# Fitting a nanobody to a DUF4286 protein

How can a binder cover exposed leucines while satisfying the polar side chains beside them? Burying hydrocarbon is generally favorable, but taking water away from an acid or an amide is costly unless a new partner replaces it. The site considered here, on a DUF4286 domain-containing protein from Arcticibacterium luteifluviistationis, mixes both kinds of chemistry along a helix and its neighboring loop and strands.

Target sequence: MILHLILSSFTFSIEYSHALLFENSLNTEIVPFLNSLEEVKSLKLYKLITDIETGGQNLSLQIFLENMDKHKSIEANHKAKILSILDAKFAGKYVYFQSLLEEI

Starting nanobody: QVQLVESGGGLVQAGDSLRLSCAASGRTSGRYGMAWFRQAPGKEREFVAAIRWSGGSTYYADSVRGRFTISKDNAKNTVNLRMNSLKSEDTAIYYCAAYVLTSSSDKDYPDLEIYWGQGTQVTVSS

Predicted starting complex, target first:
Amino acid sequence: MILHLILSSFTFSIEYSHALLFENSLNTEIVPFLNSLEEVKSLKLYKLITDIETGGQNLSLQIFLENMDKHKSIEANHKAKILSILDAKFAGKYVYFQSLLEEI
Amino acid sequence: QVQLVESGGGLVQAGDSLRLSCAASGRTSGRYGMAWFRQAPGKEREFVAAIRWSGGSTYYADSVRGRFTISKDNAKNTVNLRMNSLKSEDTAIYYCAAYVLTSSSDKDYPDLEIYWGQGTQVTVSS
């Protein structure tokens, strides 16, 4: 049986003045929360280092999932909490978009 | 308690370079990062650059990217800001800030606390 891993990738753009604070919140609040979830296979957090002008610092949170059912469970049960944690400190200071990728 | 002392400010001409230093003393535990902010007369304090203590990741405001370089010296507990190609718009009081993880609050995670220096004046004449 071949299992195709799913990658749920959040790309954040945070105002530069809040970039260190945002990184800390991801590392100390969001990552530990996600690592506690049975749905999550593994996580990676990256900072964009390519020289592009975006108006803010880009950070990529990559959530590796076994399948689509795990993704749907996170969307239904946990995404709102992730955003609530971030919005408590950073509302109006960041934007994000989410990409869903399948291993090929 | 973290104490921050900036140095290296002064009067320079447009196009010149200048190097600011920030020495941190006092509490050493929980060190997360350091930053430079600046404030021109009549304006709000604005972000300039930051460096994460572990790993050395750097962050820059768009207005200074490519002209300013933040670096750290772990042995001296200092952070430096090399400012090249200075413009009159760079005239401001430059403040050093330190981000320190503290054990506090009702959460399972440490909070970040920000400590500020007194500032050093940079004046760029045209």

Every structure and effect on binding described here is a computed estimate, not a measurement. Numbering is sequential along each chain rather than following an antibody scheme. Swaps are always in the binder, mostly in its CDR loops, and each variant is compared with the parent sequence, the best design up to that point.

## Tyr59Glu + Tyr99Ile + Tyr109His

What follows from exchanging three tyrosines, one in CDR2 and two in CDR3? The variant is predicted to be damaging and has no reliable pose.

In the parent, the binder's Tyr59 lies against the target's Ala19, Leu20, Lys47 and Gln57 and hydrogen-bonds to Glu23. Tyr99 covers the target's Leu20 and Leu21, and Tyr109 meets its Glu29. Placing an acid near Glu23 could be costly, but the three effects cannot be separated.

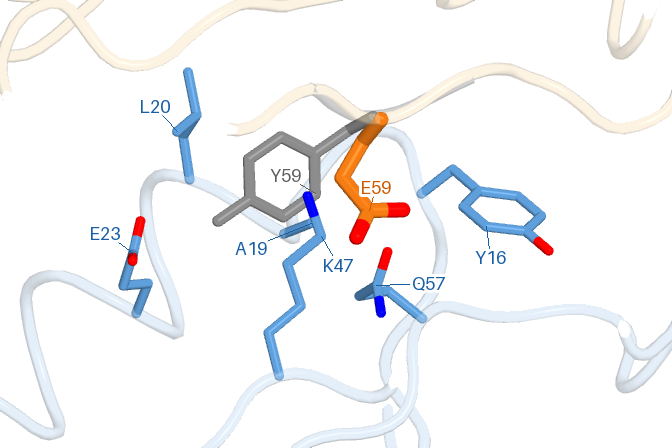
Tyr59Glu is overlaid on the parent's pose near the target's Leu20, Glu23 and Lys47, with the old side chain gray, the new one orange and target residues blue. Throughout, dashed lines are the polar contacts of just the one model drawn; the discussion ignores those that don't recur across predictions.

## Ala50Tyr + Tyr109Ser

How does adding a ring in CDR2 while removing one from CDR3 fare? This pair is predicted to be damaging, with no dependable placement on the target.

The binder's small Ala50 already touches the target's Leu20, so tyrosine may crowd it. Serine at 109 also offers less surface to the target's Glu29.

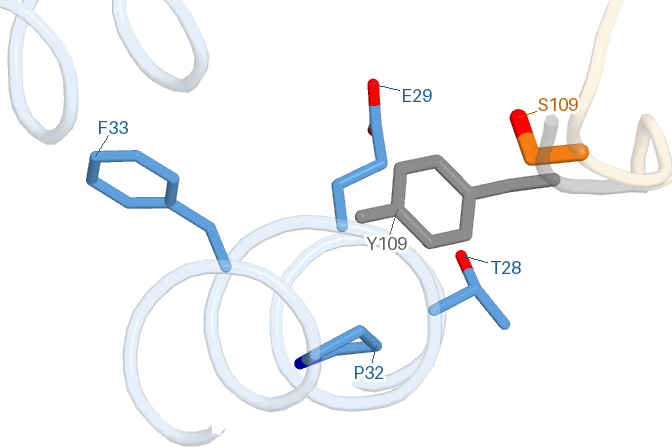
Tyr109Ser is shown with the target's Thr28, Glu29, Pro32 and Phe33.

## Leu101Asn

What does an amide do in place of this CDR3 leucine? The swap is predicted to be advantageous and enters the parent sequence.

Leucine only grazes the target's Asn24, and asparagine has no consistent contact here. Elsewhere, the binder's Arg52 adds packing against the target's Leu20 and Glu23. The benefit may therefore be indirect.

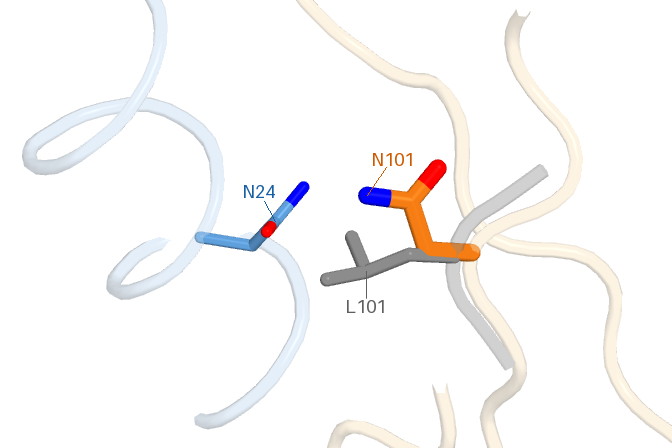
Leu101Asn is shown with the target's Asn24.

## Ile51Thr + Arg52Tyr

What happens when two adjacent CDR2 residues acquire hydroxyl groups? The result is predicted to be severely damaging, and the pose becomes uncertain.

The binder's Ile51 only brushes the target's Leu20, whereas Arg52 rests against Leu20 and forms a salt bridge with Glu23. Neutral tyrosine cannot keep that charge pair, which may contribute to the loss.

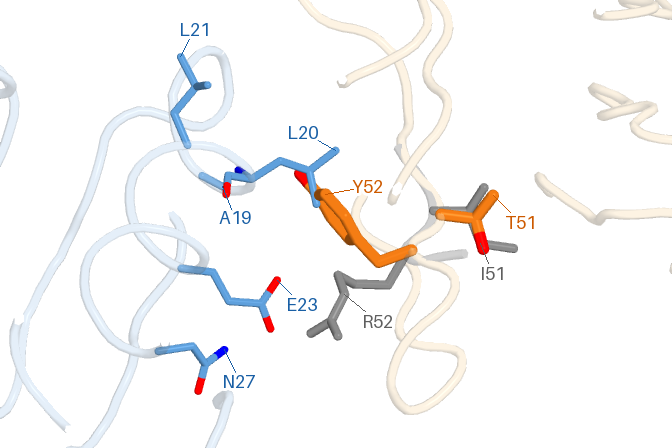
Arg52Tyr and Ile51Thr are overlaid on the parent's pose near the target's Leu20 and Glu23.

## Ile51Thr + Arg52Tyr + Leu112Ile

How do the same swaps behave alongside a change in CDR3? Together they are predicted to be advantageous, and all three are carried forward.

The binder's Tyr52 lies on the target's Leu20 and trades the salt bridge for a hydrogen bond to Glu23, while Thr51 remains peripheral. The binder's Tyr32 gives up its bond to Glu23 and gains one to the backbone of Leu20.

Only Leu112Ile distinguishes this variant from the previous one, so it makes the difference in this background. Yet isoleucine touches the same target residues as leucine, Leu21 and Asn24. Its branch near the backbone may help shape CDR3, but the contacts do not explain the reversal.

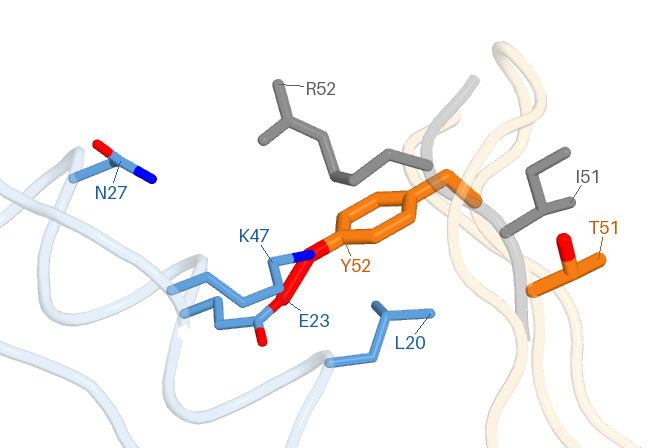
Arg52Tyr and Ile51Thr are shown with the target's Leu20, Glu23, Asn27 and Lys47.

## Tyr32Lys + Tyr109Phe + Pro110Ala

What comes of a lysine in CDR1 with two trimmed CDR3 residues? The combination is predicted to be very damaging and yields no trustworthy pose.

The binder's Tyr32 packs against the target's Leu20 and Asn24 and bonds to both backbones, while Tyr109 and Pro110 meet its Glu29 and Thr28. A charge near leucine, a missing hydroxyl or a looser loop could each contribute.

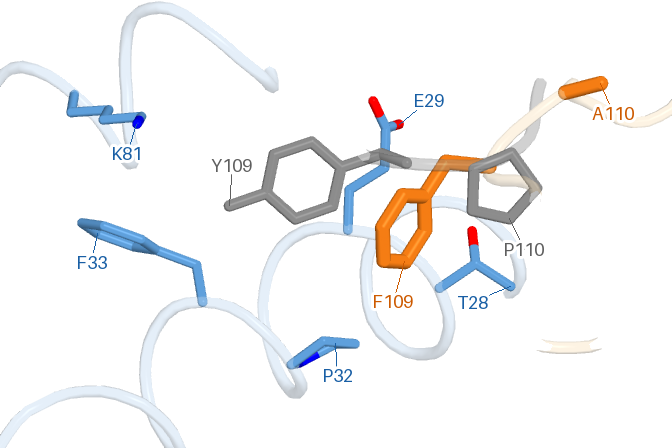
Tyr109Phe and Pro110Ala are shown with the target's Thr28, Glu29 and Phe33.

## Tyr52Lys + Asn101Pro + Ile112Val

How does a positive charge in CDR2 combine with proline and valine in CDR3? These swaps are predicted to be strongly damaging.

The binder's Lys52 keeps contact with the target's Leu20 but loses the bond to Glu23 and forms no salt bridge. Pro101 drops a hydrogen bond to the target's Asn24 that Asn101 makes in this parent. The shorter Val112 retains Leu21 but no longer reaches Asn24. Polar contacts thus thin out at several places at once.

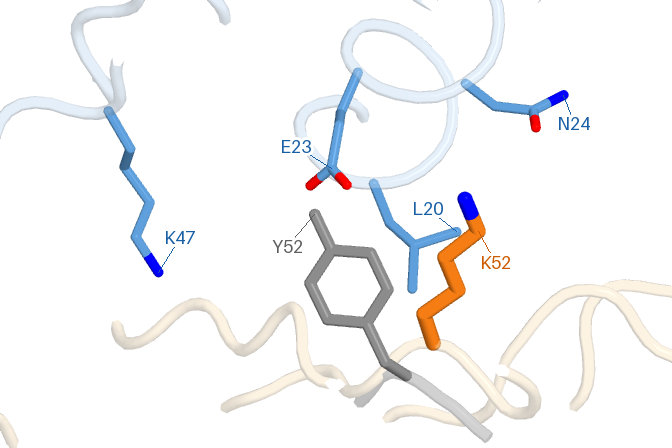
Tyr52Lys is shown with the target's Leu20, Glu23, Asn24 and Lys47.

## Asp111Asn

What is the effect of turning a CDR3 acid into its amide? On its own, this swap is predicted to be highly damaging, leaving the pose unresolved.

In the parent, the binder's Asp111 forms a salt bridge with the target's Lys89. Asparagine is nearly the same size but neutral, which suggests that the charge is what matters.

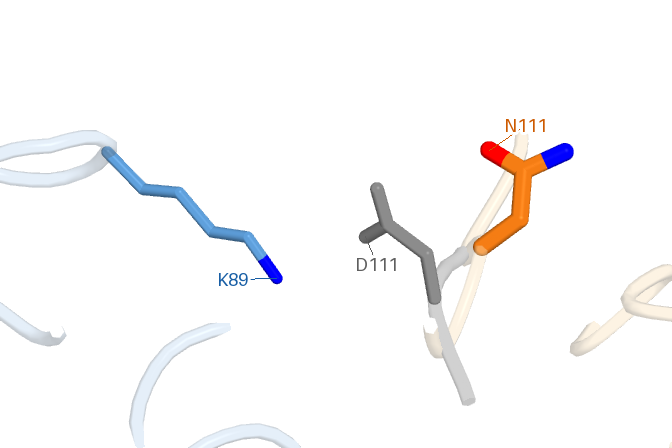
Asp111Asn is shown with the target's Lys89.

## Tyr32Ile + Gly55Ser + Pro110Ile

What does one swap in each CDR produce? This variant is predicted to be advantageous and becomes the parent sequence.

The binder's Ile32 keeps packing against the target's Leu20 and Asn24, though tyrosine's hydrogen bonds disappear. Ser55 bonds to the target's Glu23, where glycine had no lasting contact. Ile110 moves from the target's Thr28 to Glu29 and adds a backbone bond to Lys89.

Meanwhile, the binder's Tyr52 shifts its hydrogen bond from Glu23 to Asn24 and packs against both. Serine may free it to do so by tending the acid, although no swap can be credited alone.

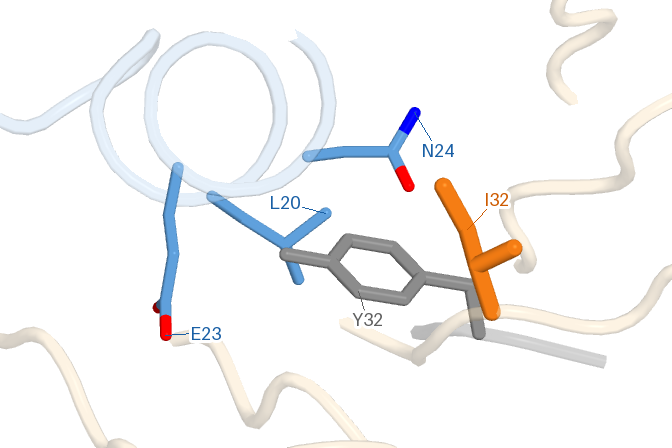
Tyr32Ile is shown with the target's Leu20, Glu23 and Asn24.

## Ala50Met + Ser55Ala + Ile110Arg

What results from two nonpolar replacements in CDR2 and an arginine in CDR3? The set is predicted to be severely damaging, with no convincing pose.

Methionine, like tyrosine earlier, may be too large beside the target's Leu20. Alanine cannot keep the serine's bond to Glu23. Arginine at binder position 110 might suit the target's Glu29, but it would also lie near the positive Lys89.

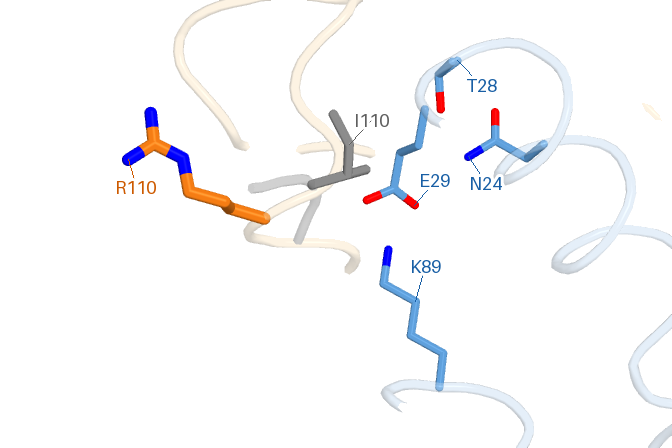
Ile110Arg is overlaid on the parent's pose near the target's Thr28, Glu29 and Lys89.

## Gly33Ser + Tyr52Leu + Ser57Pro

How does adding a hydroxyl in CDR1 while removing two from CDR2 turn out? It is predicted to be very damaging, and no clear pose emerges.

In this parent, the binder's Tyr52 bonds to the target's Asn24 and Asn27, and Ser57 bonds to Glu23. Neither new side chain can do this. Serine at 33 also adds bulk where glycine skims the target's Leu20.

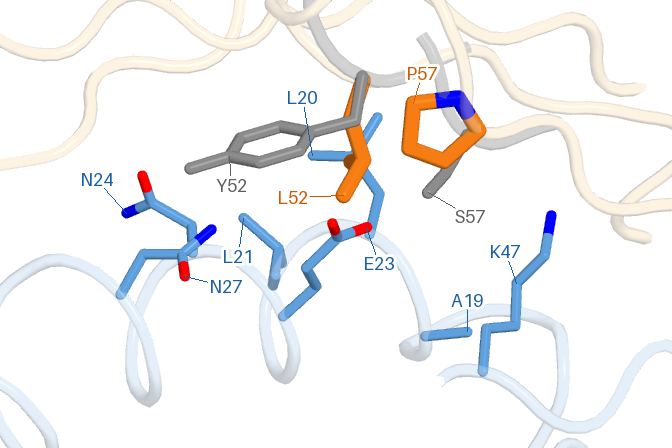
Tyr52Leu and Ser57Pro are overlaid on the parent's pose near the target's Glu23, Asn24 and Asn27.

## Thr51Ser + Tyr59Phe

What happens when CDR2 loses one methyl and one hydroxyl? These small changes are predicted to be strongly damaging and leave the placement in doubt.

The binder's Thr51 hardly meets the target's Leu20. Phenylalanine keeps the ring at 59 but cannot bond to the target's Glu23, making it the likelier cause, though threonine could matter to the fold.

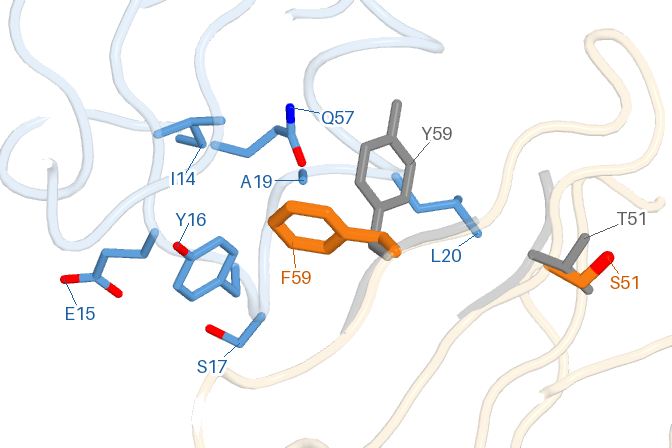
Tyr59Phe and Thr51Ser are overlaid on the parent's pose near the target's Tyr16, Ala19, Leu20 and Gln57.

## Arg31Ile + Asp106Ser

What follows from removing a charge each from CDR1 and CDR3? The pair is predicted to be advantageous, and both swaps join the parent sequence.

Neither position holds a persistent contact with the target, before or after. An effect on loop conformation is possible, but the contacts offer no explanation.

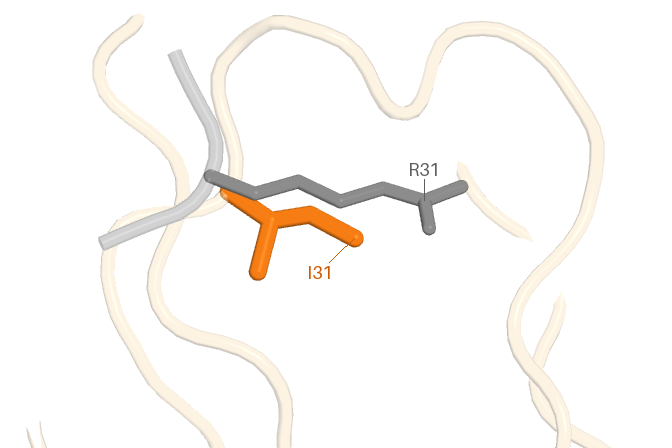
Arg31Ile is shown with no target residue close enough to be drawn.

## Tyr59Phe + Tyr99Gln

How does phenylalanine in CDR2 fare with glutamine in CDR3? The outcome is predicted to be highly damaging, without a credible pose.

The hydroxyl that bonds to the target's Glu23 is again missing. In addition, a polar amide replaces the ring covering the target's Leu20 and Leu21. Either change could account for the loss.

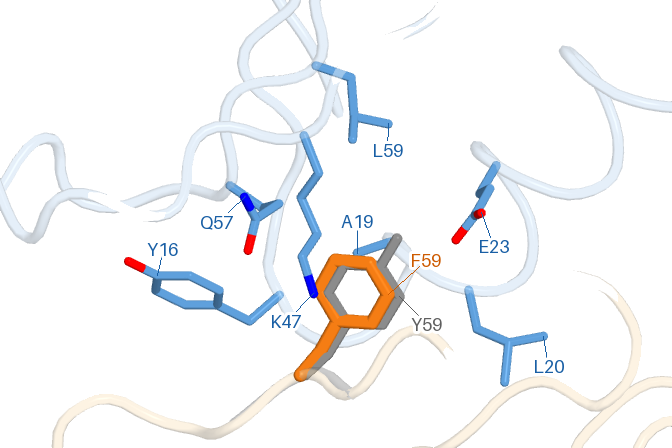
Tyr59Phe is overlaid on the parent's pose near the target's Leu20, Glu23 and Lys47.

## Ser54Thr + Tyr59Glu

What do an extra methyl and an acid do in CDR2? They are predicted to be severely damaging, and the binder has no settled position.

The binder's Ser54 only grazes the target's Asn27. Glutamate at 59 removes a well-packed ring and may repel the target's Glu23. Every variant altering Tyr59 fares worse, which implicates that position without isolating it.

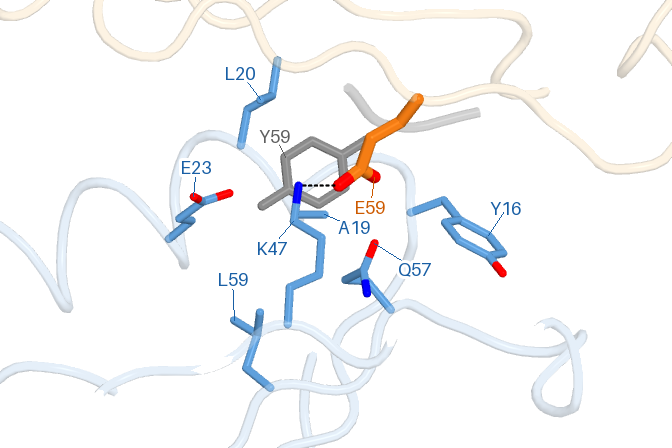
Tyr59Glu is shown with the target's Ala19, Leu20, Glu23 and Lys47.

## Tyr52Arg + Ile110Pro

What happens when two positions return to their starting residues? The double reversion is predicted to be strongly damaging.

The binder's Arg52 recovers its salt bridge with the target's Glu23 but gives up tyrosine's contacts with Leu20, Asn24 and Asn27. The binder's Ser55 and Ser57 lose their bonds to Glu23, and Ala50 leaves Leu20. Pro110 still meets the target's Glu29 and makes a backbone bond to Lys89. The losses cluster in CDR2, suggesting that one salt bridge does not repay the network it displaces.

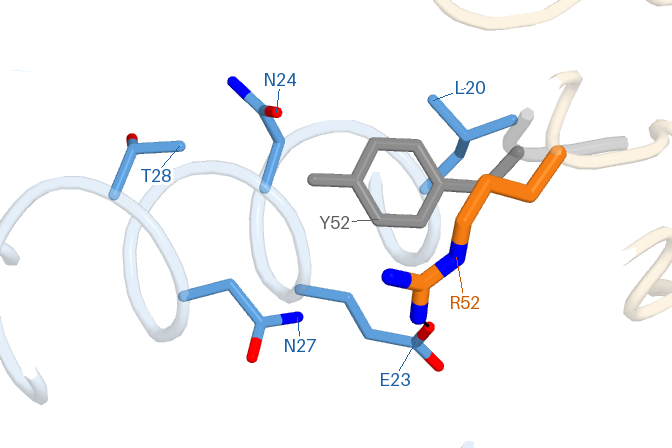
Tyr52Arg is shown with the target's Leu20, Glu23, Asn24 and Asn27.

## Tyr52Asp + Ser57Asp + Tyr99Asn

How do two CDR2 acids and a CDR3 amide behave? This variant is predicted to be very damaging and lacks a reliable pose.

Both aspartates replace residues that contact the target's Glu23, so repulsion is plausible. The swaps also remove two rings from the target's Leu20.

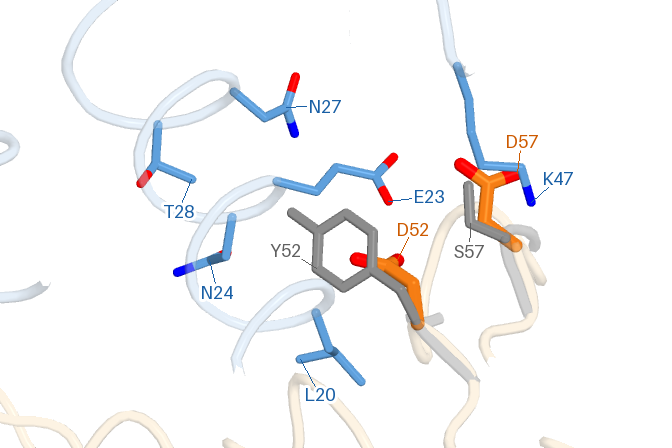
Tyr52Asp and Ser57Asp are overlaid on the parent's pose near the target's Leu20, Glu23 and Asn24.

## Ile32Trp + Tyr52Trp

What does tryptophan do in both CDR1 and CDR2? The pair is predicted to be highly damaging, with the pose left uncertain.

The binder's Ile32 and Tyr52 both press against the target's Asn24, so two larger side chains may compete for space. Tryptophan also lacks tyrosine's hydroxyl for bonding to Asn24 and Asn27.

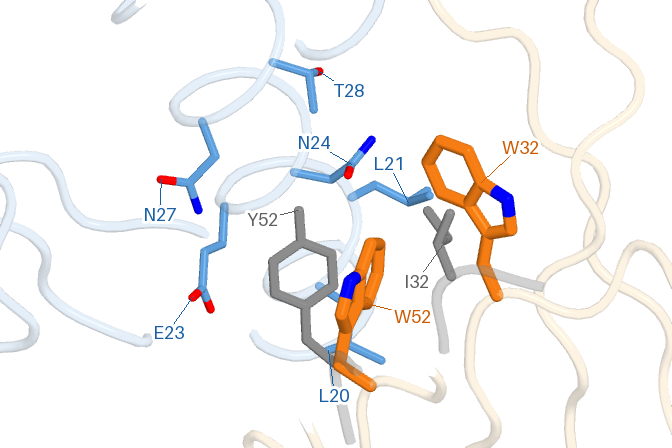
Tyr52Trp and Ile32Trp are shown with the target's Leu20, Glu23, Asn24 and Asn27.

## Ile32Val + Ser57Arg + Tyr99Leu

What comes of smaller side chains in CDR1 and CDR3 with an arginine in CDR2? The combination is predicted to be severely damaging and gives no dependable pose.

Valine may reach the target's Asn24 less well, and leucine may cover its Leu20 and Leu21 less fully than tyrosine. Arginine complements the charge of the target's Glu23, but could be too long for serine's place.

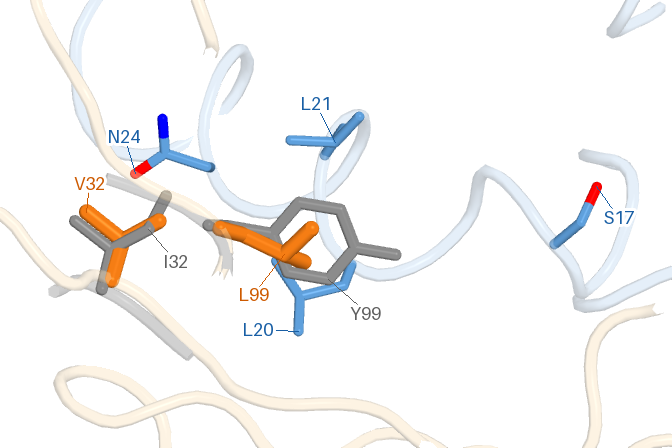
Tyr99Leu and Ile32Val are overlaid on the parent's pose near the target's Leu20, Leu21 and Asn24.

## The resulting design

The best design carries Arg31Ile + Tyr32Ile + Ile51Thr + Arg52Tyr + Gly55Ser + Leu101Asn + Asp106Ser + Pro110Ile + Leu112Ile. It is predicted to be far better than the start, and its interface is modelled with confidence.

Final sequence: QVQLVESGGGLVQAGDSLRLSCAASGRTSGIIGMAWFRQAPGKEREFVAATYWSSGSTYYADSVRGRFTISKDNAKNTVNLRMNSLKSEDTAIYYCAAYVNTSSSSKDYIDIEIYWGQGTQVTVSS

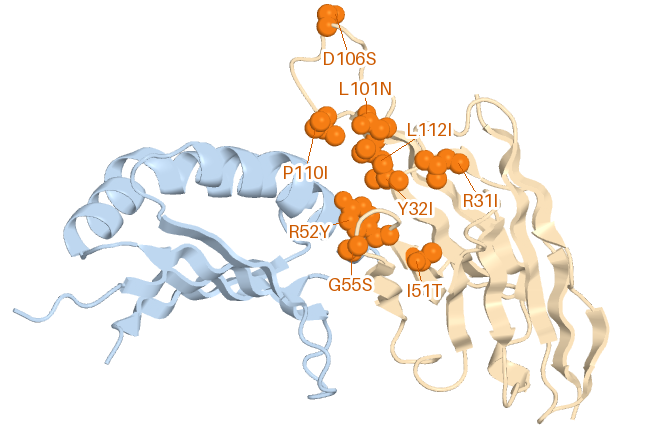
The whole final complex shows the target in pale blue and the binder in pale orange, with side chains that differ from the start as orange spheres.

## What this target wants from a binder

The predictions favor close cover of the target's Leu20 and Leu21 by the binder's Tyr52, Tyr59, Tyr99 and Ile112, with a small alanine at 50. Around the target's Glu23 they favor neutral hydroxyl donors, supplied by the binder's Ser55, Ser57 and Tyr59. Tyrosine at 52 also bonds to the target's Asn24 and Asn27, though it is favored only in designs that also carry Ile112.

At the edges, the binder's Ile32 and Ile110 rest against the target's Asn24 and Glu29. Framework residues Phe47, Asp62 and Arg65 meet the target's Tyr16, and the backbone of Thr58 bonds to its Lys47, although none of these is varied. An acid at binder position 111 is worth keeping, given its salt bridge to the target's Lys89 in an earlier parent.

The predictions disfavor neutralizing that acid, placing acids near the target's Glu23, enlarging the binder's Ala50, or replacing its Tyr59 or Tyr99. Only the first of these rests on a single swap, and the others are inferred from swaps made in combination.